Nanobody design against a Rhodobacterales XRE family regulator

The starting design is a 123-residue nanobody (VHH) that sits with its CDR3 across a hydrophobic patch on the target, a DNA-binding XRE family transcriptional regulator from Rhodobacterales. All structures and effects on binding here are a model's predictions, not measurements.

Target sequence: MRPDIILTPSDLAHVLKRRRKEFGVRQEELAGLFALSRFTVIAAESGEGDPKLSTVLKLVEALGLRLVAIPNVVADRLVLPDPPPPPPDHVDVDDADWEIGEGPQ

Starting design: QVKLEESGGGSVQAGGSLRLSCAASGHSGIMIRMGWFRQVPGKEREGVARINIRSGSTWYADSVRDRFTISQDNAKNTVYLQMNSLKLEDTAIYYCTLVVLVVGGRYYLGRVWGQGTQVTVSS

Predicted structure:
């Protein structure tokens, strides 16, 4: 598989949201687990604005990721092995509110 | 390191029942959610059932709702999937999975997978 390249806040937002959904965790649950405000998680996943670097690093770590810096010529050739697949949860956790007993948010 | 050991798979006739077990061992975090995915060869894995460890809340795929029941025994760090009224389309490899909050010097979410167990339903 090819790595996700993050060049903009929108690229970052997409990666964070996809990774969170792969764990099946709601934005509020992620915020609570890592002592972030819900607003912070929502804003980072919106792709709007310019989150602080400290917020970006905390969210990346919380979702079991690392930032790496690699030269473009290496990045263009980089192919990651497919992990043993954690397929995404088939239920969109933002649209299914099973665990908190509330309707969709 | 957390490991998942699955058991209870096998062959059964349509309309029959099986009970899968998944035991978590090795510990370095807080268990958040356990569940089951299944995979028919050549298709993507699909979620079957999951349980939130702290609240006990459950979720089921529509295709298995009212036939499958997920439950937990927290004293044994074990989750069970009771599969009743089995159909031919339930034939798959069933994978147990765990979402854990890793705690230590750093905090982060991780997902652990079992090796899979075959369930075969025949007419």
């Amino acid at each position: 598989m090819r790595p996700d390249i993050i060049l903009t806040p929108s690229d970052l937002a997409h990666v964070l949201k996809r990774r969170r959904k792969e764990f099946g965790v709601r934005q509020e649950e992620l915020a609570g687990l890592f002592a972030l405000s819900r607003f912070t998680v929502i804003a980072a996943e919106s792709g709007e604005g310019d989150p602080k670097l400290s917020t970006v690093l905390k969210l990346v770590e919380a979702l079991g990721l690392r930032l790496v810096a690699i030269p473009n010529v290496v990045a263009d050739r980089l192919v990651l092995p497919d992990p043993p697949p954690p397929p995404p949860d088939h239920v969109d956790v933002d649209d299914a509110d099973w665990e908190i007993g509330e309707g969709p948010q | 390191q957390v490991k998942l050991e699955e058991s209870g798979g096998g062959s059964v006739q349509a309309g029959g029942s099986l009970r899968l077990s998944c035991a978590a061992s090795g510990h370095s975090g807080i268990m958040i959610r356990m569940g089951w995915f299944r995979q028919v060869p050549g298709k993507e894995r699909e979620g079957v059932a999951r349980i939130n460890i702290r609240s006990g809340s459950t979720w089921y795929a529509d295709s298995v709702r009212d036939r499958f029941t997920i439950s937990q025994d927290n004293a044994k760090n074990t989750v069970y999937l009771q599969m009743n009224s089995l159909k031919l389309e339930d034939t798959a490899i069933y994978y147990c999975t765990l979402v854990v909050l890793v705690v230590g010097g750093r905090y982060y979410l991780g997902r652990v997978w079992g090796q899979g167990t075959q369930v075969t339903v025949s007419s």

Numbering is sequential along each chain, with no antibody scheme. In CDR3, L101, Y107, Y108 and L109 between them cover the target's F23, F34, A62 and G64. Binder R106 forms a salt bridge with target E61, and binder R111 hydrogen-bonds to the target backbone at E22 and F23. From CDR1, R33 reaches target G24 and E29. The binder's F37, R45, W59, R65 and W113 meet the target's proline-rich, acidic tail. Each mutant is made from the current lead and compared with it, beginning with the starting design.

1. With L109F in place, the binder plausibly binds the target much worse. In the lead, CDR3 residue L109 lies against target F23 and F34, and its backbone hydrogen-bonds to that of target A62. The mutant cannot be placed on the target with confidence. A rigid ring is probably too bulky for the space that leucine fills, so L109 stays.

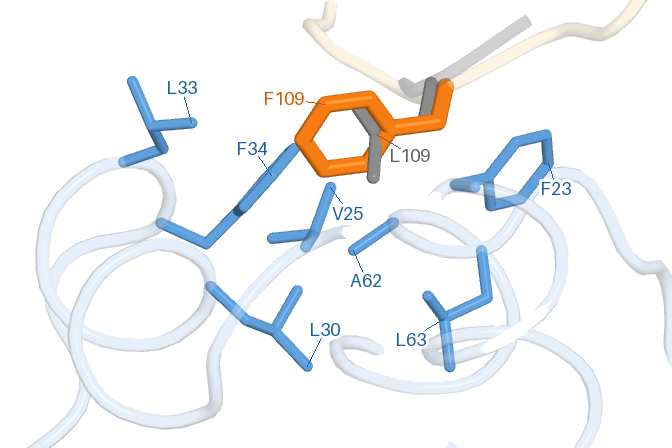
L109F near target F23, F34 and A62, with the old side chain gray, the new one orange and target residues blue. In every panel, a dashed line is a polar contact in that particular model; some don't hold up in repeat predictions, and the text doesn't count them.

2. On this prediction, R33N would make binding stronger. In CDR1, R33 has a salt bridge to target E29 and a hydrogen bond to the backbone of target G24. Asparagine gives up the salt bridge but bonds to the backbone of both F23 and G24. As the binder repositions, its R50 settles against target G24 and its R111 lets go of the F23 backbone. A short amide appears to suit this helix end better than a long charged chain. The mutant becomes the current lead.

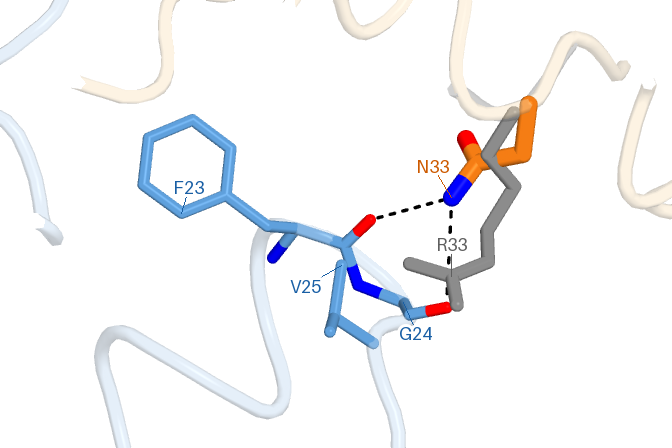
R33N beside target F23, G24 and V25, with the old binder laid onto the new pose.

3. The binder with L109Y should bind far less avidly than the current lead, and is set aside. Leucine's fit against target F23 and F34 gives way to an uncertain placement of the whole binder. Tyrosine fares like phenylalanine, which suggests that the ring is the obstacle, with or without a hydroxyl.

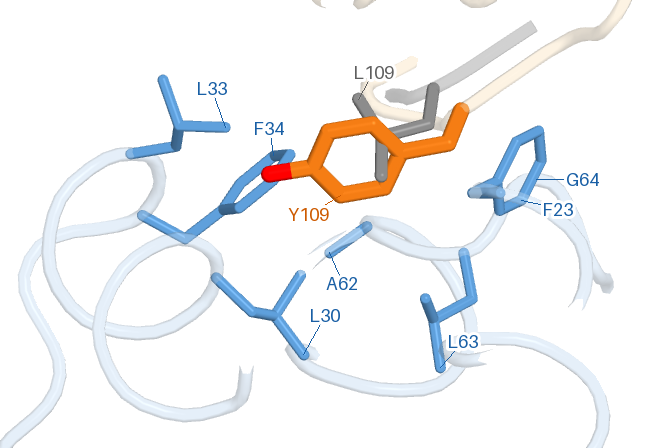
L109Y among target F23, F34 and A62, with the mutant laid onto the earlier design's pose.

4. In silico, I32W+N33G+N52Y should lower affinity sharply. In the lead, I32 of CDR1 rests on target L33, N33 holds the target backbone at F23 and G24, and N52 of CDR2 hydrogen-bonds to target E29. The mutant has no reliable binding position and is dropped. Glycine removes the amide at 33 while the large rings may crowd the target's helix, but these effects cannot be separated.

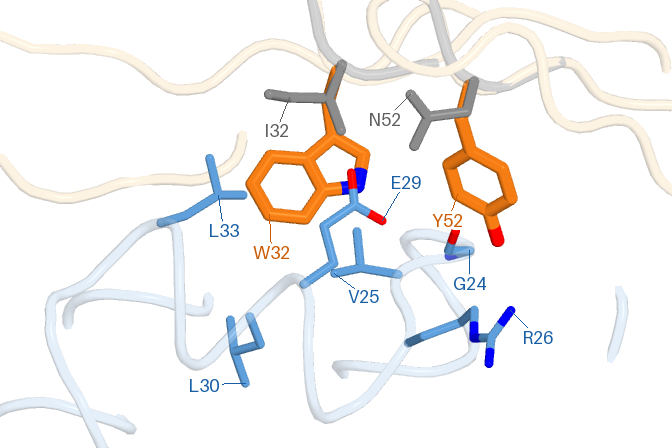
I32W and N52Y near target R26, E29 and L33, with the mutant laid onto the earlier design's pose.

5. With V99W in place, the target is predicted to be engaged much worse than by the current lead. V99, in CDR3, sits against target F23, and with tryptophan there the model finds no convincing arrangement. The indole likely needs more room than this spot offers, and valine stays.

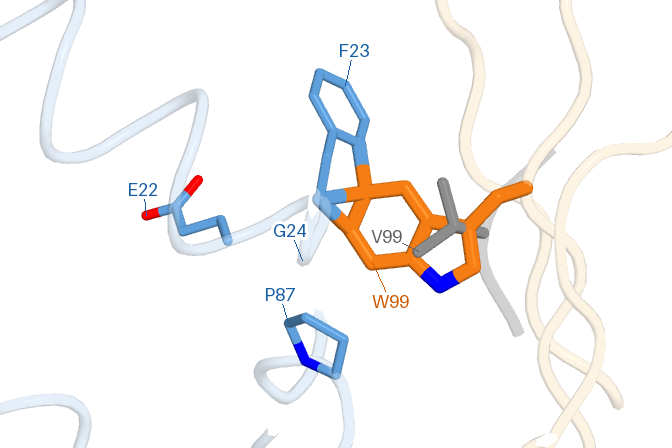
V99W near target E22, F23, G24 and P87.

6. With S55D, the binder plausibly binds better. S55 in CDR2 makes no lasting contact, whereas aspartate forms a salt bridge with target R26 as the binder adjusts its position. Giving this loop arginine an acidic partner is the likely source of the gain. S55D joins R33N in the current lead.

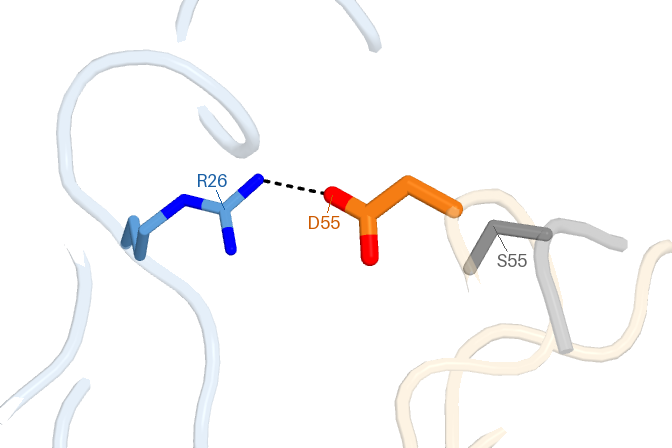
S55D beside target R26.

7. R50N+R54A+Y107N would strengthen binding, on this prediction. In CDR2, R50 lies against target G24 and D94 and forms a salt bridge with D94, while N50, in a shifted pose, rests on target W98. R54 only grazes target E29 and L33, and alanine has no steady partner. In CDR3, Y107 leans on target F34, whereas N107 merely brushes F34, E61 and A62. These mostly lighter contacts do not explain the gain, and no one mutation can be credited. All three enter the current lead.

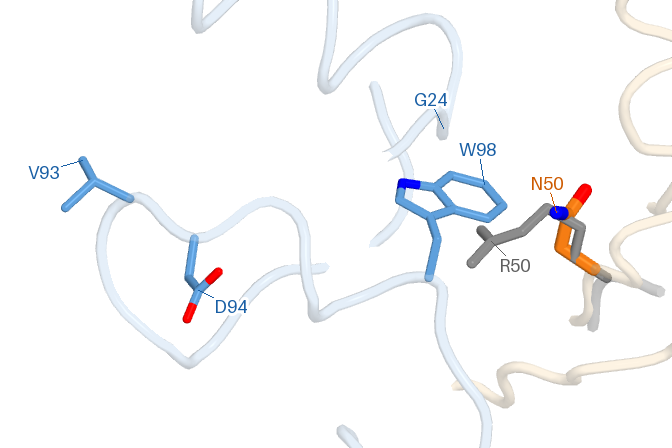
R50N near target G24, D94 and W98.

8. The G105S mutant should bind about as avidly as the current lead, and is not kept. Neither glycine nor serine at this CDR3 position holds on to the target. The binder moves and its N50 and W59 leave target W98, which suggests that those tail contacts are dispensable.

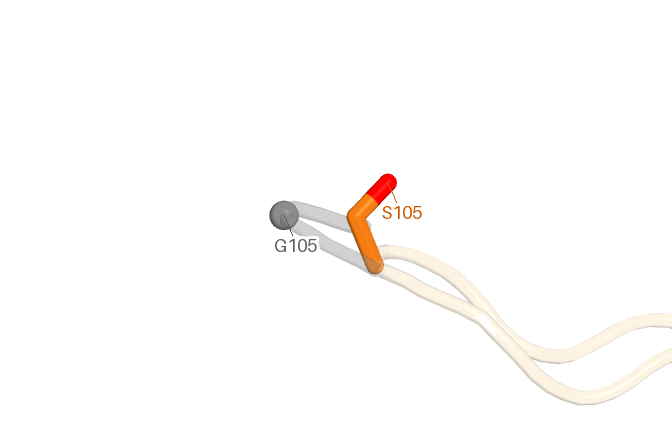
G105S, with no target residue close enough to draw.

9. In silico, M31F should hardly alter affinity. The pose changes, but this CDR1 position has no stable target contact with either side chain, so the ring seems to have nothing to grip or clash with. The lead keeps M31.

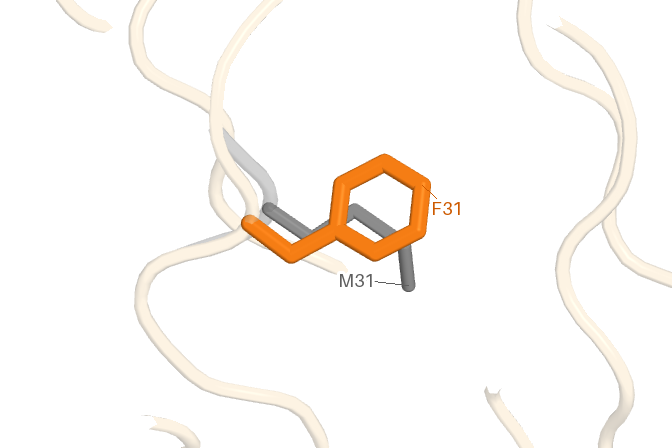
M31F, with no target residue near enough to show.

10. With L101I, the target is expected to be engaged about as well as by the current lead. L101 in CDR3 contacts target F34, and isoleucine keeps that contact while also reaching target L33. Either aliphatic shape apparently serves here, and leucine is retained.

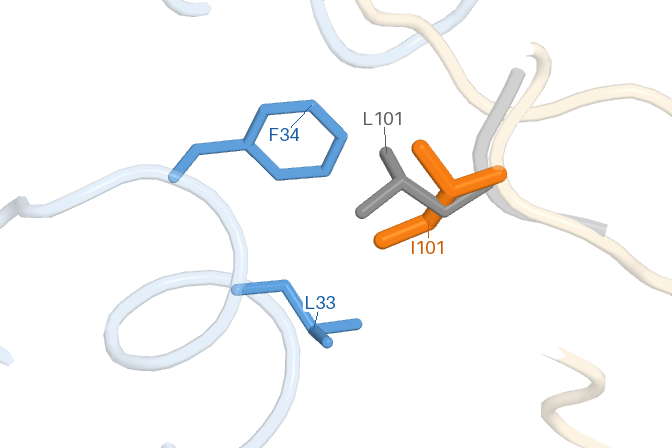
L101I next to target L33 and F34.

11. With S28G+N50R+G110A, the binder plausibly binds much the same. Position 28 in CDR1 stays clear of the target, and position 110 in CDR3 skims target F23 before and after. Restoring R50 trades target W98 for G24, and binder W59 also leaves W98 as the pose shifts. Asparagine at 50 therefore looks unnecessary, at least in this combination. The lead is unchanged.

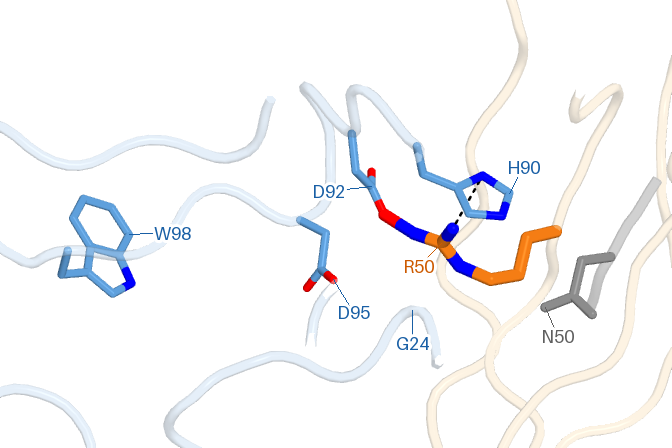
N50R near target G24, D95 and W98.

12. On this prediction, N33Q+N50R+R106P would make binding much weaker. Q33 bonds to the target backbone at G24 but no longer at F23, while R50 lies on target W98 as N50 does. In CDR3, P106 still touches target E61 but cannot form the arginine's salt bridge. The binder shifts, and its D55 separates from target R26. Any of these lost polar links could contribute, and the mutant is dropped.

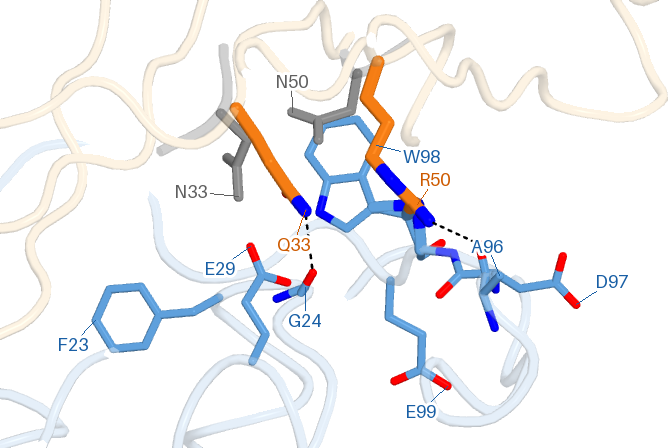
N33Q and N50R near target F23, G24, E29 and W98.

13. The binder with S57R should bind roughly as avidly as the current lead. S57 in CDR2 just brushes target R26. Arginine lies against R26, bringing like charges together, and the binder's D55 loses its salt bridge in the altered pose. The new packing may offset the poorer charge pairing. S57 stays.

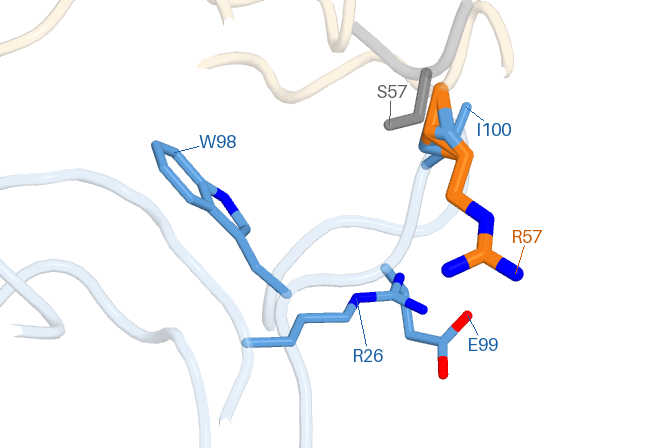
S57R near target R26, W98 and E99.

14. D55E should leave affinity about unchanged in silico. Glutamate preserves the salt bridge to target R26, and a change of pose brings the binder's framework F37 against target P88. Charge seems to matter more than length at this position. The lead keeps aspartate.

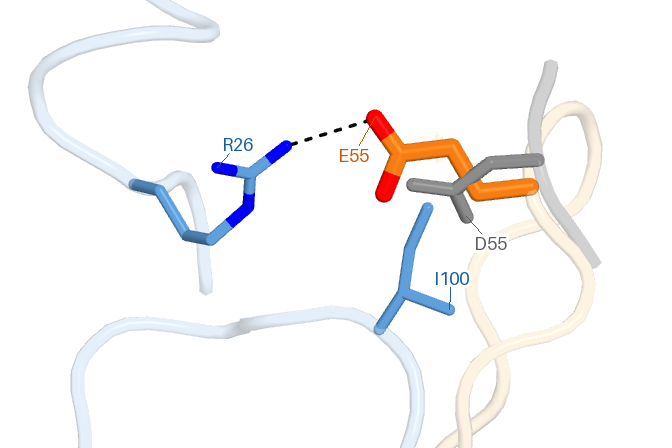
D55E near target R26 and I100.

15. With N107M+Y108L+L109Y, the target is predicted to be engaged far worse than by the current lead. In the lead's CDR3, N107 is only lightly involved, Y108 covers target A62 and G64, and L109 sits against target F23 and F34. The mutant has no dependable placement and is discarded. L109Y alone does similar damage in mutant 3, so little can be learned about the other two mutations.

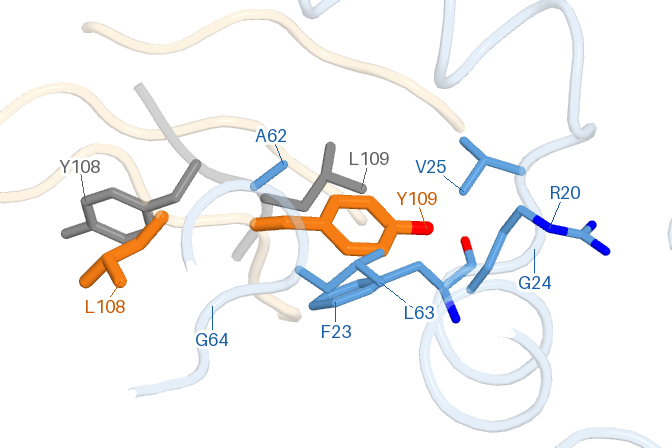
L109Y and Y108L near target F23, A62 and G64, with the mutant laid onto the earlier design's pose.

16. With G56N, the binder plausibly binds about as well as before. This CDR2 position has no persistent target contact as glycine or asparagine. Binder W59 picks up target H90 to no evident benefit, and G56 is retained.

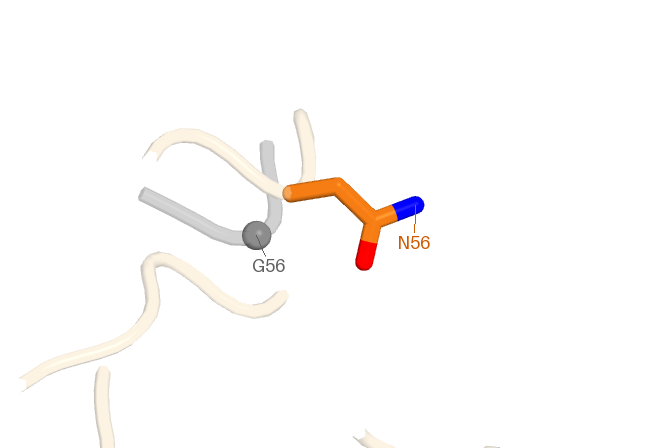
G56N, with no target residue within drawing range.

17. On this prediction, N50W would make little difference to binding. N50 rests on target W98, whereas tryptophan only grazes target G24, and the repositioned binder's F37 meets target P88. Position 50 appears to accept very different side chains, perhaps because the nearby tail can rearrange. The lead is unchanged.

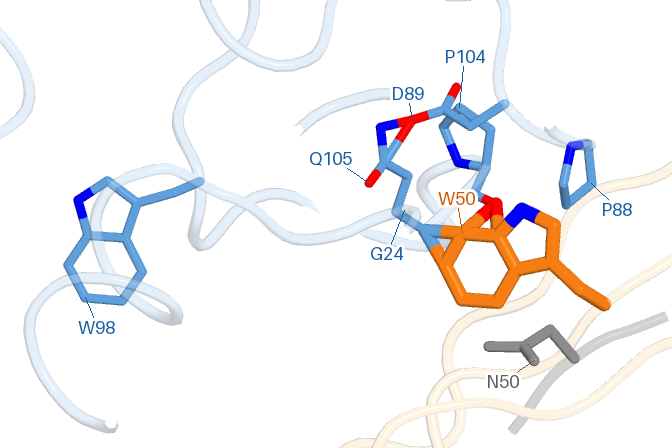
N50W near target G24, P88 and W98.

18. The N33Q+N50R+A54S mutant should bind much less avidly than the current lead, and is not kept. Q33 again bonds to target G24 but not F23. R50 leaves target W98 and skims G24, and S54, like alanine, has no steady contact. As the pose shifts, binder R111 gains packing and a hydrogen bond to the backbone at target F23, but binder D55 loses target R26. Since N50R is tolerated in mutant 11, N33Q, shared with mutant 12, is the main suspect. Its extra methylene may misplace the amide, though it is never tested alone.

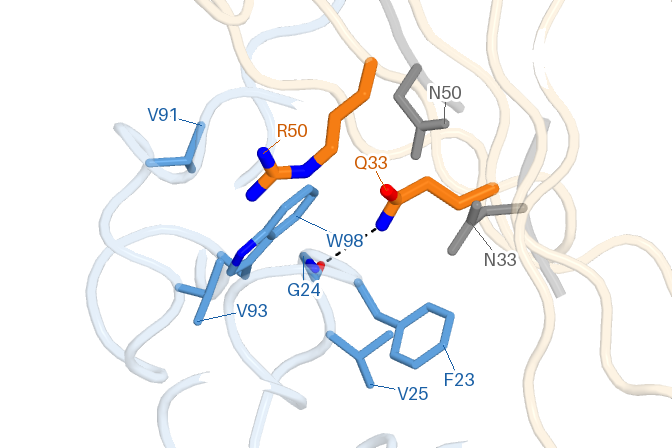
N33Q and N50R near target F23, G24, V25 and W98.

19. In silico, W59V should have little effect on affinity. W59 in CDR2 lies against target P88 and W98, and valine keeps only W98 as the binder resettles. A large ring does not seem to be needed against the tail. The lead retains W59.

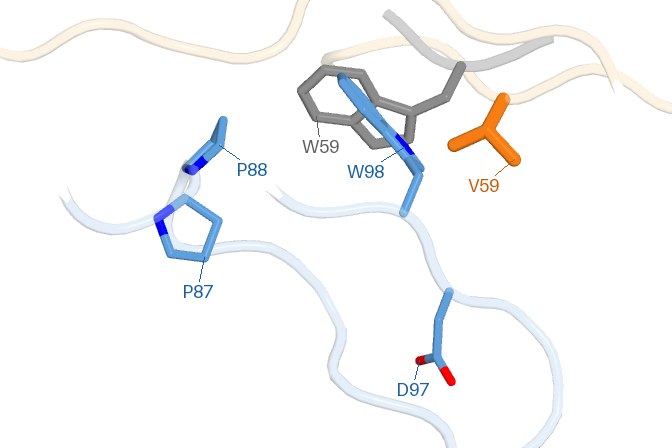
W59V near target P87, P88 and W98.

The best design overall is mutant 7, which carries R33N+R50N+R54A+S55D+Y107N. It is predicted to bind far better than the starting design, and its interface is modelled with confidence.

Final design: QVKLEESGGGSVQAGGSLRLSCAASGHSGIMINMGWFRQVPGKEREGVANINIADGSTWYADSVRDRFTISQDNAKNTVYLQMNSLKLEDTAIYYCTLVVLVVGGRNYLGRVWGQGTQVTVSS

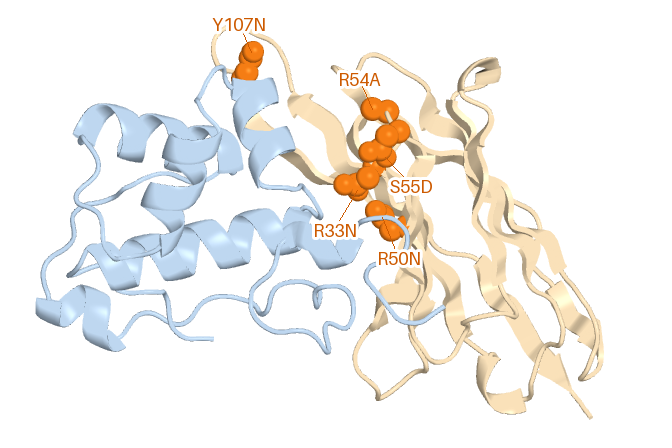
The final complex, with the target pale blue, the binder pale orange and side chains that differ from the start as orange spheres.

The predictions favor a binder that covers the target's F23, L33, F34 and A62 with moderately sized aliphatic side chains: leucine at 109, valine at 99, and leucine or isoleucine at 101. Binder I32 on target L33 and binder Y108 on target A62 and G64 complete this patch, though neither is tested alone. Aromatic rings at 109 and tryptophan at 99 are the clearest things to avoid.

Around the patch, the predictions favor asparagine at binder position 33 for the target backbone at F23 and G24, and either acidic residue at 55 for target R26. Glycine and glutamine at 33 appear only in combinations predicted to bind much worse. The binder's N52, R106 and R111 pair with target E29, E61 and the E22 backbone respectively and are reasonable to keep, although their individual contributions are unknown. Binder positions 50 and 59, which face the tail, tolerate varied side chains, and changes at non-contacting positions such as 31, 56 and 105 bring no predicted gain.